Editing a helical minibinder against a MarR family regulator

The target is a DNA-binding MarR family transcriptional regulator from Motilibacter, possibly a single domain of the full protein.

Target sequence: MDDDDLDVVINGGRVLVGIAARSLAAHATDATLPQLRALVLLRGRGALRLSELAAELDVDTSTATRLVDRLVRKGFIDRQVEQSDRRALRLSLTPAGRGLLRRMTEYRKRELREILSQLDPEERQHLRLAMAALSRVTGEAPEDAGPVAWDS

Starting binder, 63 residues: MRRRRRLRRRYIRLLLSAAAILRRVYRADQRNPRVSARIRRRVLELARDTYREAQRELRRLGA

In silico complex, binder last:
Amino acid sequence: MDDDDLDVVINGGRVLVGIAARSLAAHATDATLPQLRALVLLRGRGALRLSELAAELDVDTSTATRLVDRLVRKGFIDRQVEQSDRRALRLSLTPAGRGLLRRMTEYRKRELREILSQLDPEERQHLRLAMAALSRVTGEAPEDAGPVAWDS
Amino acid sequence: MRRRRRLRRRYIRLLLSAAAILRRVYRADQRNPRVSARIRRRVLELARDTYREAQRELRRLGA
């Protein structure tokens, strides 16, 4: 594998980055990028304690608290005090939070359909096989099951 | 503690990288006929908001 092959993959990847950025921008009038990362993590994990969310985001607890406060006010996250430990906060997505992420996914699919329609059938099949192989070797989960991979 | 400061520096670097990526998308979209002017402007706004968050975190780290 040479640098030219890597450059091809990097350049193709910019298309996907653009689609993801636009889907965030189209639906993020009320949410910052770190807030959107938090929502994606909660979708993948179901529910988290505040401390677990902070660890997953790789931020300190005060930063996580500020992000969560904003998302609770916006109606995207429920925050509950755990019965077993009143100092522990349990966080989960609301229907509105799940809806936002679903609309972002539908936005990305719409752009992809337009792009893929410009490929001939053989090119679409090659792309399909290549992306499936990449997902397999990296362990990337299906869209509804895992976090987005763009915090690399 | 020192762990808290290290986490904040890493977060700041992540935010700055994200803002840079969004700015590149904004520039590239100028020639993309599938992207409306409205969506393109919102990408720039998201980049700016992300950069401002990094600046706020930097000031907290310096205080």
């Amino acid at each position: 594998m040479d640098d030219d092959d890597l450059d091809v993959v990097i350049n193709g990847g910019r298309v996907l980055v653009g689609i993801a950025a636009r889907s965030l921008a189209a639906h993020a009038t009320d949410a910052t990028l770190p807030q959107l990362r938090a929502l994606v993590l909660l979708r993948g994990r179901g529910a988290l304690r505040l401390s677990e969310l902070a660890a997953e985001l790789d931020v300190d607890t005060s930063t996580a608290t500020r992000l969560v406060d904003r998302l609770v006010r916006k109606g995207f996250i429920d925050r509950q005090v755990e019965q077993s430990d009143r100092r522990a906060l349990r966080l989960s997505l609301t229907p509105a939070g799940r809806g936002l992420l679903r609309r972002m996914t539908e936005y990305r699919k719409r752009e992809l359909r337009e792009i893929l329609s410009q490929l001939d059938p053989e090119e679409r099949q090659h792309l399909r096989l290549a992306m499936a192989a990449l997902s397999r070797v990296t362990g990337e989960a299906p869209e509804d099951a895992g976090p987005v991979a763009w915090d690399s | 503690m020192r762990r808290r400061r290290r986490l904040r520096r890493r977060y700041i670097r992540l935010l700055l990288s994200a803002a840079a990526i969004l700015r590149r998308v904004y520039r590239a979209d100028q020639r993309n006929p599938r992207v409306s002017a409205r969506i393109r402007r919102r990408v720039l706004e998201l980049a700016r908001d992300t950069y401002r968050e990094a600046q706020r975190e930097l000031r907290r780290l310096g205080a």

The site spans several target helices and the loops beside them. The binder's first helix runs from target D58 and D60 to target A21 and R22, and its second passes target A25 and A26 and reaches R66. All structures and effects on binding here are computed, and none is measured. Each candidate is compared with the parent, the best design so far, and edits always name binder residues.

The first candidate combines L7F, E57L and R60K, and it ranks lower. In the first helix, L7 lies against target D58 and D60, while the bulkier phenylalanine keeps only D58. In the second, leucine cannot form the salt bridge from E57 to target R66, and K60 makes no lasting contact. Binder R4 also lets go of target D60, so the loss may come from either helix.

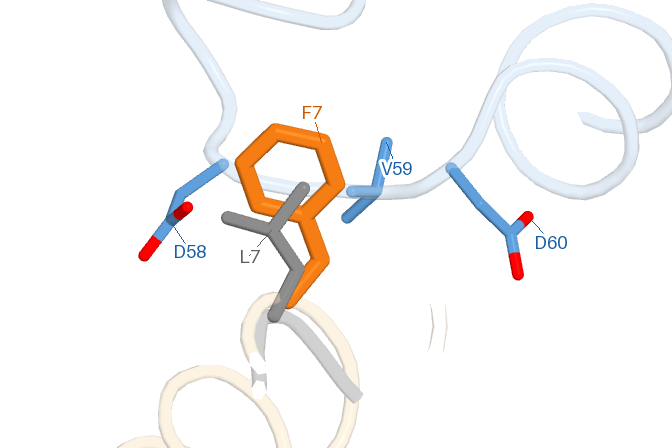
L7F beside target D58, V59 and D60, with the old side chain gray, the new one orange and target residues blue. Each close-up shows one of several predicted models, with close polar atoms joined by dashes; some don't hold up in repeat predictions, and the text doesn't count them.

With R34Y, I39L and R42L, computed binding goes down. In the binder's loop, R34 rests on target E114, which tyrosine only grazes. In the second helix, L39 keeps target R22 but loses A26. R42 donates hydrogen bonds to the backbone of target A25 and A26, something a leucine side chain cannot do. Any of these losses could contribute.

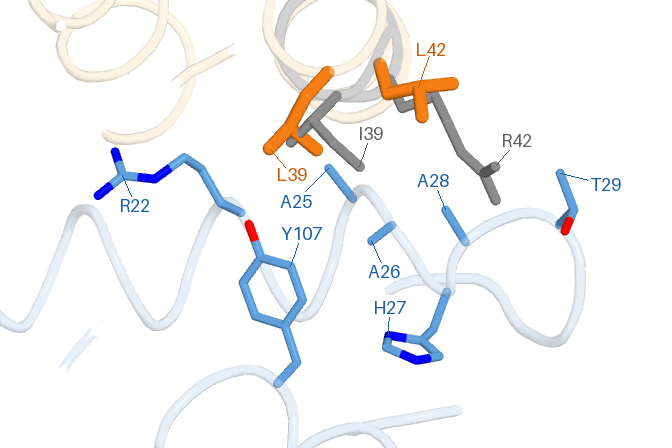
R42L and I39L near target R22, A25, A26 and Y107.

R8L with R42P is computed to be strongly unfavorable. The model cannot place this binder reliably, so its contacts are unknown. The edits remove arginines that bond to target D60 and S62 and to the backbone of target A25 and A26. Proline also tends to break helices, which makes R42P a suspect.

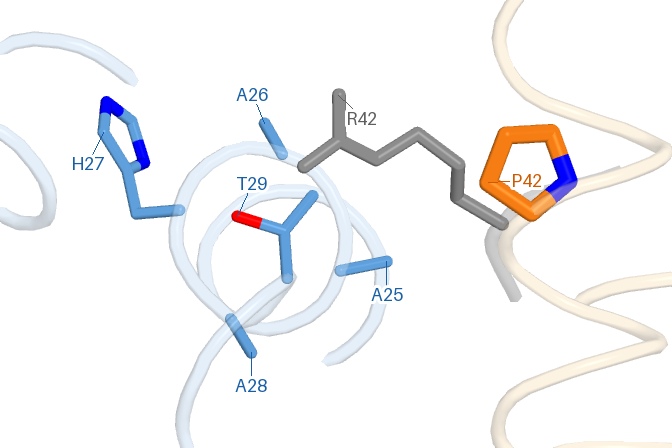
R42P, laid onto the parent's pose, beside target A25 through T29.

The candidate carrying L7N, E57R and R60Y ranks far lower. Polar N7 hardly reaches target D58, and neither R57 nor Y60 holds a contact. The charge reversal replaces an acid paired with target R66 by a side chain that would repel it. Binder R4 again loses target D60, suggesting that both helices are unsettled.

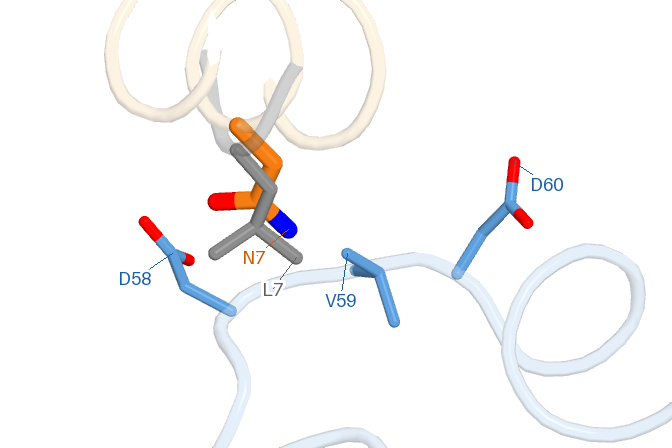
L7N near target D58, V59 and D60.

For L14K with A18D, the predicted effect is positive. Both original first-helix residues only skim the target. D18 now packs against target L33 and forms a salt bridge with R37, while K14 lightly touches target R37 and D151. The new charge pair is a plausible source of the gain, though neither edit is tried alone. Both pass into the new parent.

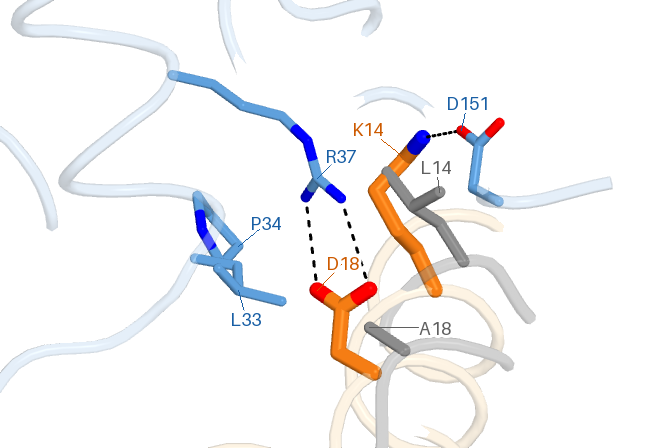
A18D and L14K with target L33, P34, R37 and D151.

R42I with E57K sends computed binding sharply down. No dependable pose emerges. Isoleucine cannot make the hydrogen bonds from R42 to the target backbone, now at A25 and A28, and lysine puts a positive charge where E57 pairs with target R66. Their shares of the damage cannot be separated.

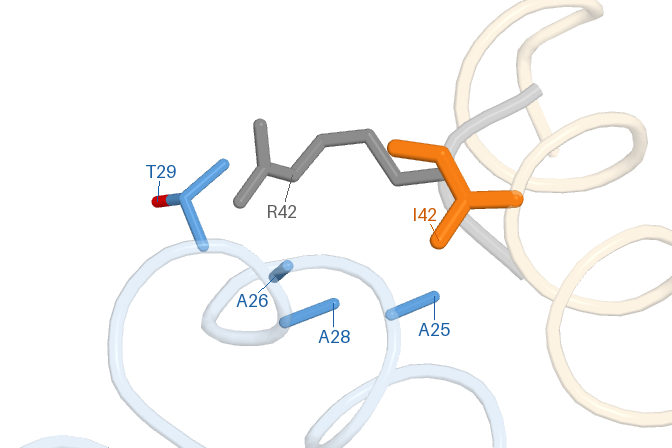
R42I beside target A25, A26, A28 and T29.

R8Q alone is predicted to be harmless, and the parent stays. Glutamine gives up a salt bridge to target D60 and a hydrogen bond to S62, but it also removes a positive charge near target R66. These effects may cancel, or the bonds may simply be worth little on a surface open to water.

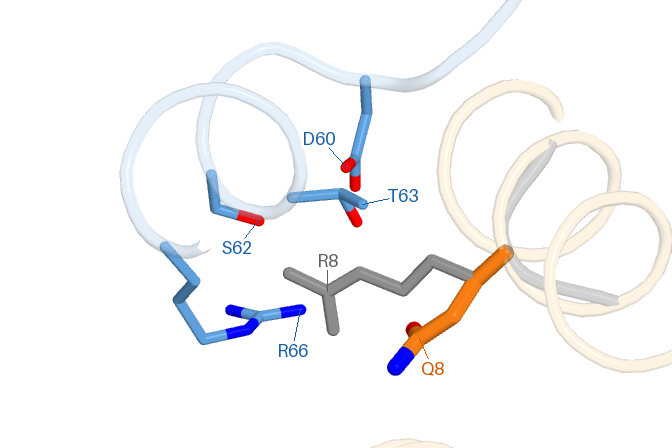
R8Q with target D60, S62, T63 and R66.

L46I leaves computed binding about level and is not kept. In the middle of the second helix, leucine touches target L24, A25 and A31. Isoleucine, equally nonpolar but differently branched, keeps the first two, and binder L22 picks up target L33. The exact shape here seems to matter little.

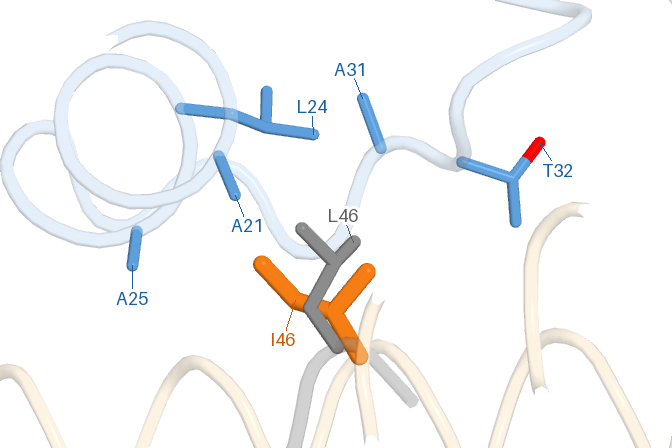
L46I among target A21, L24, A25, A31 and T32.

N32Y is predicted to be harmful. This loop asparagine only brushes target R22, and tyrosine finds no stable partner. So small a contact change does not explain the result, although asparagine often suits turns and may help shape the loop.

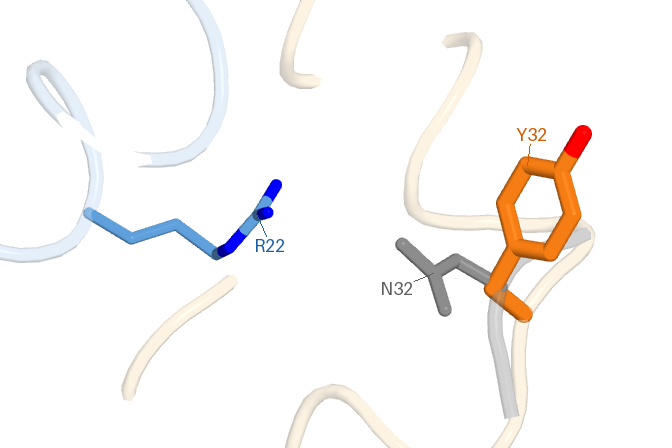
N32Y near target R22.

L46A with R60Y ranks about the same, so the parent stands. Alanine retains just a faint touch on target L24, while Y60 lies against target R66 without arginine's repelling charge. Elsewhere, binder V43 and E53 gain contacts, and D18 loses its bridge to target R37. Either the changes balance or the leucine is dispensable.

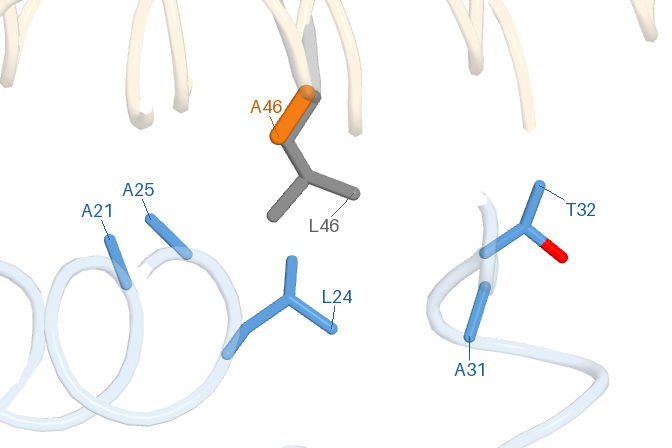
L46A with target A21, L24, A25, A31 and T32.

Y11D with E57Q has a strongly negative predicted effect. The first-helix tyrosine covers target P34, V59 and T63. Aspartate gains hydrogen bonds to target T63 and the D60 backbone, but it abandons P34 and brings its charge close to that of D60. Q57 still touches target R66, without a salt bridge. The new bonds evidently do not make up for what the two edits cost.

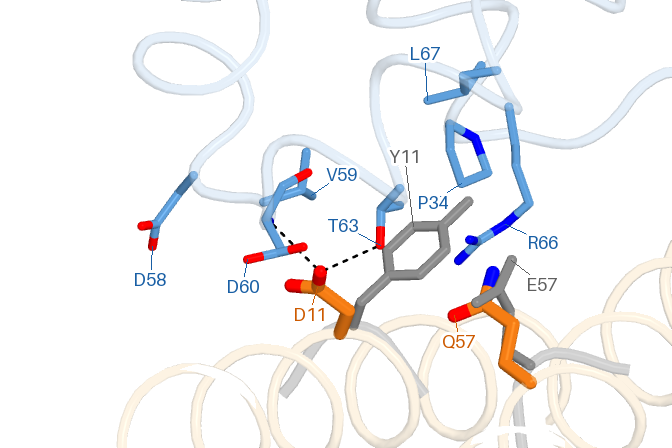
Y11D and E57Q with target P34, V59, D60, T63 and R66.

The predicted effect of R4K is neutral, and it is not carried forward. Near the start of the first helix, lysine rests on target D60 as arginine does, offering the same charge and similar reach.

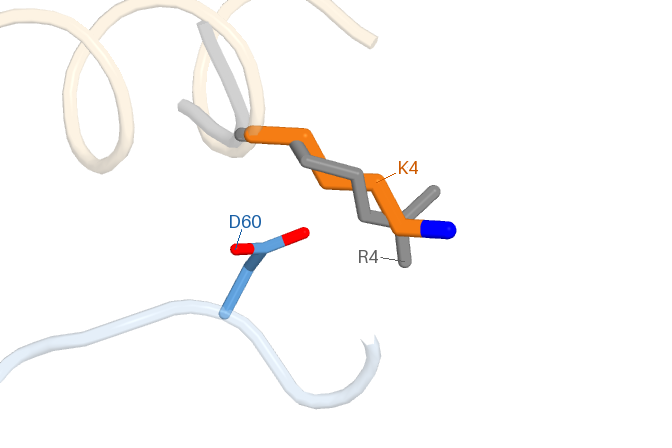
R4K beside target D60.

With I39M, computed binding goes up. Methionine keeps isoleucine's contacts with target R22 and A26 and extends to Y107. Binder L22 also gains target W150, V43 gains A25, and R42 regains its bond to the A26 backbone. A longer, flexible, unbranched side chain appears to fill this spot better and help its neighbors settle. This single edit joins the parent.

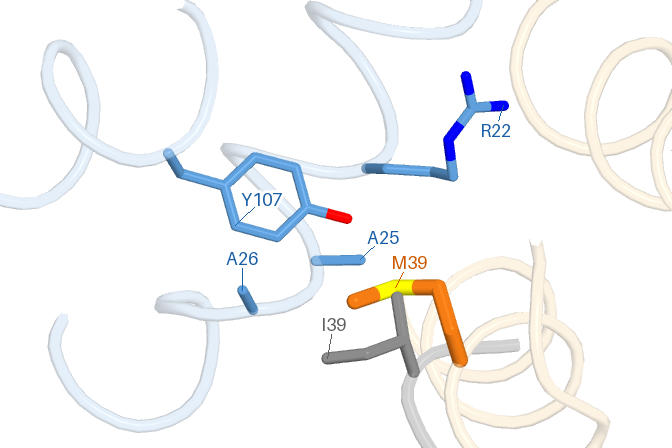
I39M against target R22, A25, A26 and Y107.

Together, L7N, D18W and R60Y are computed to be unfavorable. W18 spreads over target L33, R37 and D151 and hydrogen-bonds to the last, but gives up the salt bridge to R37. N7 loses all of leucine's packing on target D58, V59 and D60, and Y60 scarcely meets target R66. The tryptophan cannot be judged apart from these losses.

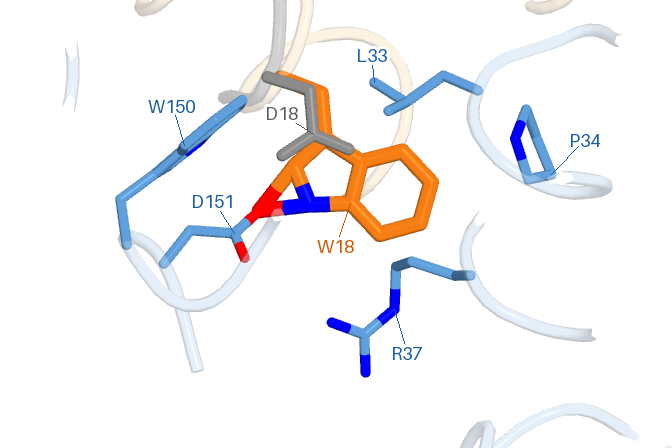
D18W among target L33, P34, R37, W150 and D151.

I21L ranks lower. In the first helix, isoleucine packs against target W150, whereas leucine contacts V17 instead. Neighboring binder L22 loses W150 too, and V43 loses target A25. Weaker packing on the tryptophan may be the cost, even though the side chain's size is unchanged.

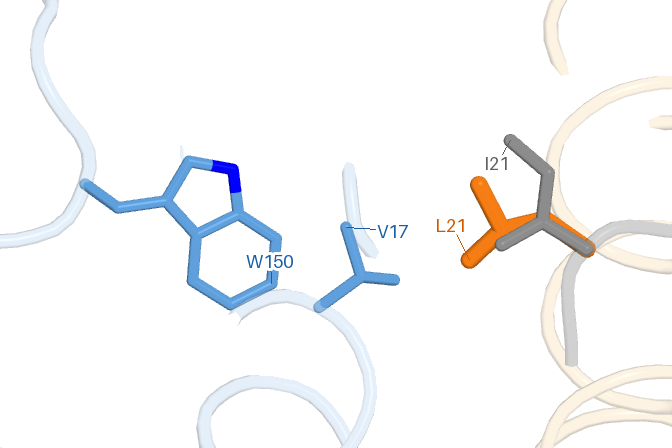
I21L with target V17 and W150.

Y11F with D29E makes no real difference to computed binding, and neither is kept. Phenylalanine covers the same target P34, V59 and T63, suggesting that the ring matters more than the hydroxyl. At the far end of the first helix, glutamate preserves the salt bridge to target R22.

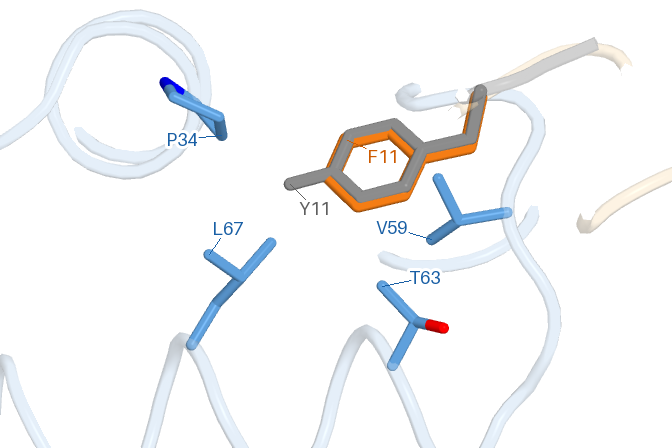
Y11F against target P34, V59, T63 and L67.

The combination of L46S, D49H and R60I is predicted to be helpful. Serine gives up most of leucine's packing on target L24 and A25. D49 has no lasting partner, but histidine packs on target D30 and A31 and hydrogen-bonds to the D30 backbone. I60 keeps contact with target R66 without a like charge. Binder K14, L15 and L22 gain packing, while D18 loses its bridge to target R37. The new loop contact and reduced repulsion may both help, though no edit is isolated. All three enter the parent.

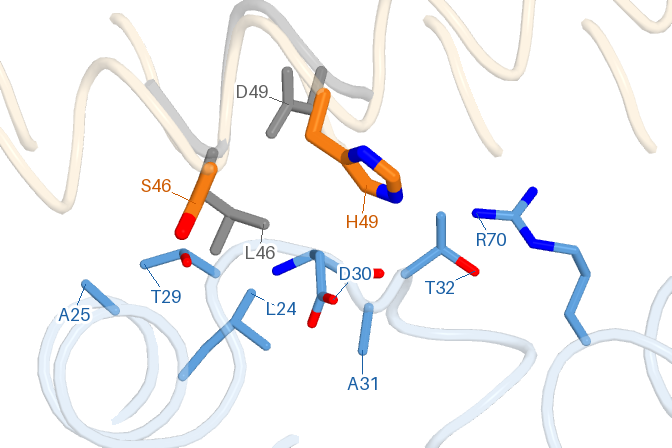
L46S and D49H near target L24, A25, T29, D30, A31 and T32.

R8L with I21L ranks level with the parent, which is retained. L8 makes only glancing contact with target D60, T63 and R66. L21 again trades target W150 for V17, and binder D18 and L22 lose W150 as well. Since I21L alone ranks lower in the previous parent, either R8L offsets it or this parent depends less on W150.

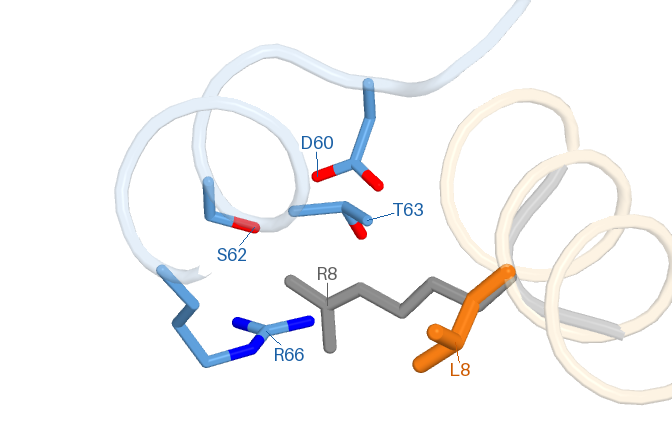
R8L near target D60, S62, T63 and R66.

R4K, tried in this parent, is again predicted to be harmless and is not adopted. Lysine holds the same contact with target D60, and a new hydrogen bond from binder R34 to target Q118 brings no clear gain.

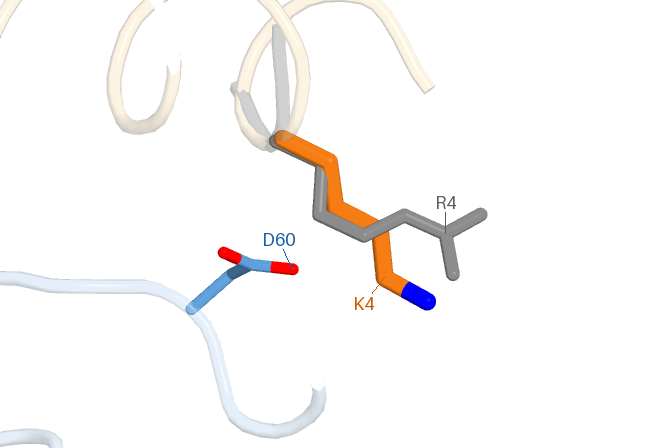
R4K next to target D60.

The best design overall carries L14K, A18D, I39M, L46S, D49H and R60I. It ranks far higher than the starting binder, and its interface is predicted with confidence.

Final sequence: MRRRRRLRRRYIRKLLSDAAILRRVYRADQRNPRVSARMRRRVLESARHTYREAQRELRILGA

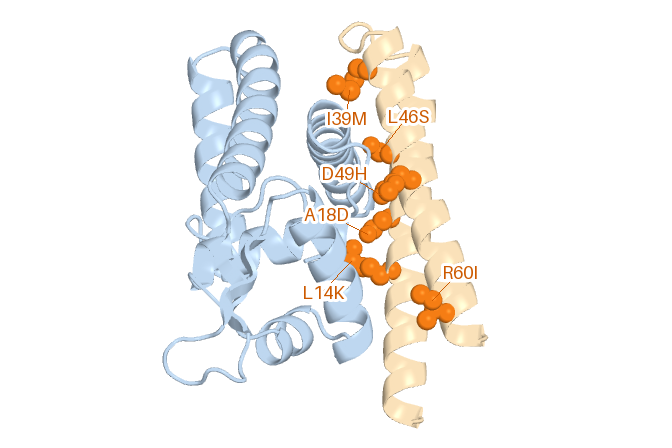
The final complex, with the target pale blue, the binder pale orange and the side chains that differ from the start as orange spheres.

Against this target, the predictions favor nonpolar packing bordered by well-matched charges. Binder position 39 gives the clearest lesson, preferring methionine that reaches target Y107. Position 11 appears to need an aromatic ring over target P34, V59 and T63, and isoleucine at 21 is the safer choice against target W150. Binder L22, V25 and V43, never edited, supply the packing around target A21 and A25.

The predictions also favor K14 with D18, which end up beside target D151, L33 and W150, and H49 on the loop at target D30, together with S46 and an uncharged I60. Position 29 takes either acid opposite target R22. Binder L7, R42 and E57 are best kept, since every candidate replacing one ranks lower, though always alongside other edits. Positions 4, 8 and 46 look tolerant. The changes to avoid are a positive charge at 57 facing target R66, an acid at 11 beside target D60, proline within the second helix and tyrosine at loop position 32.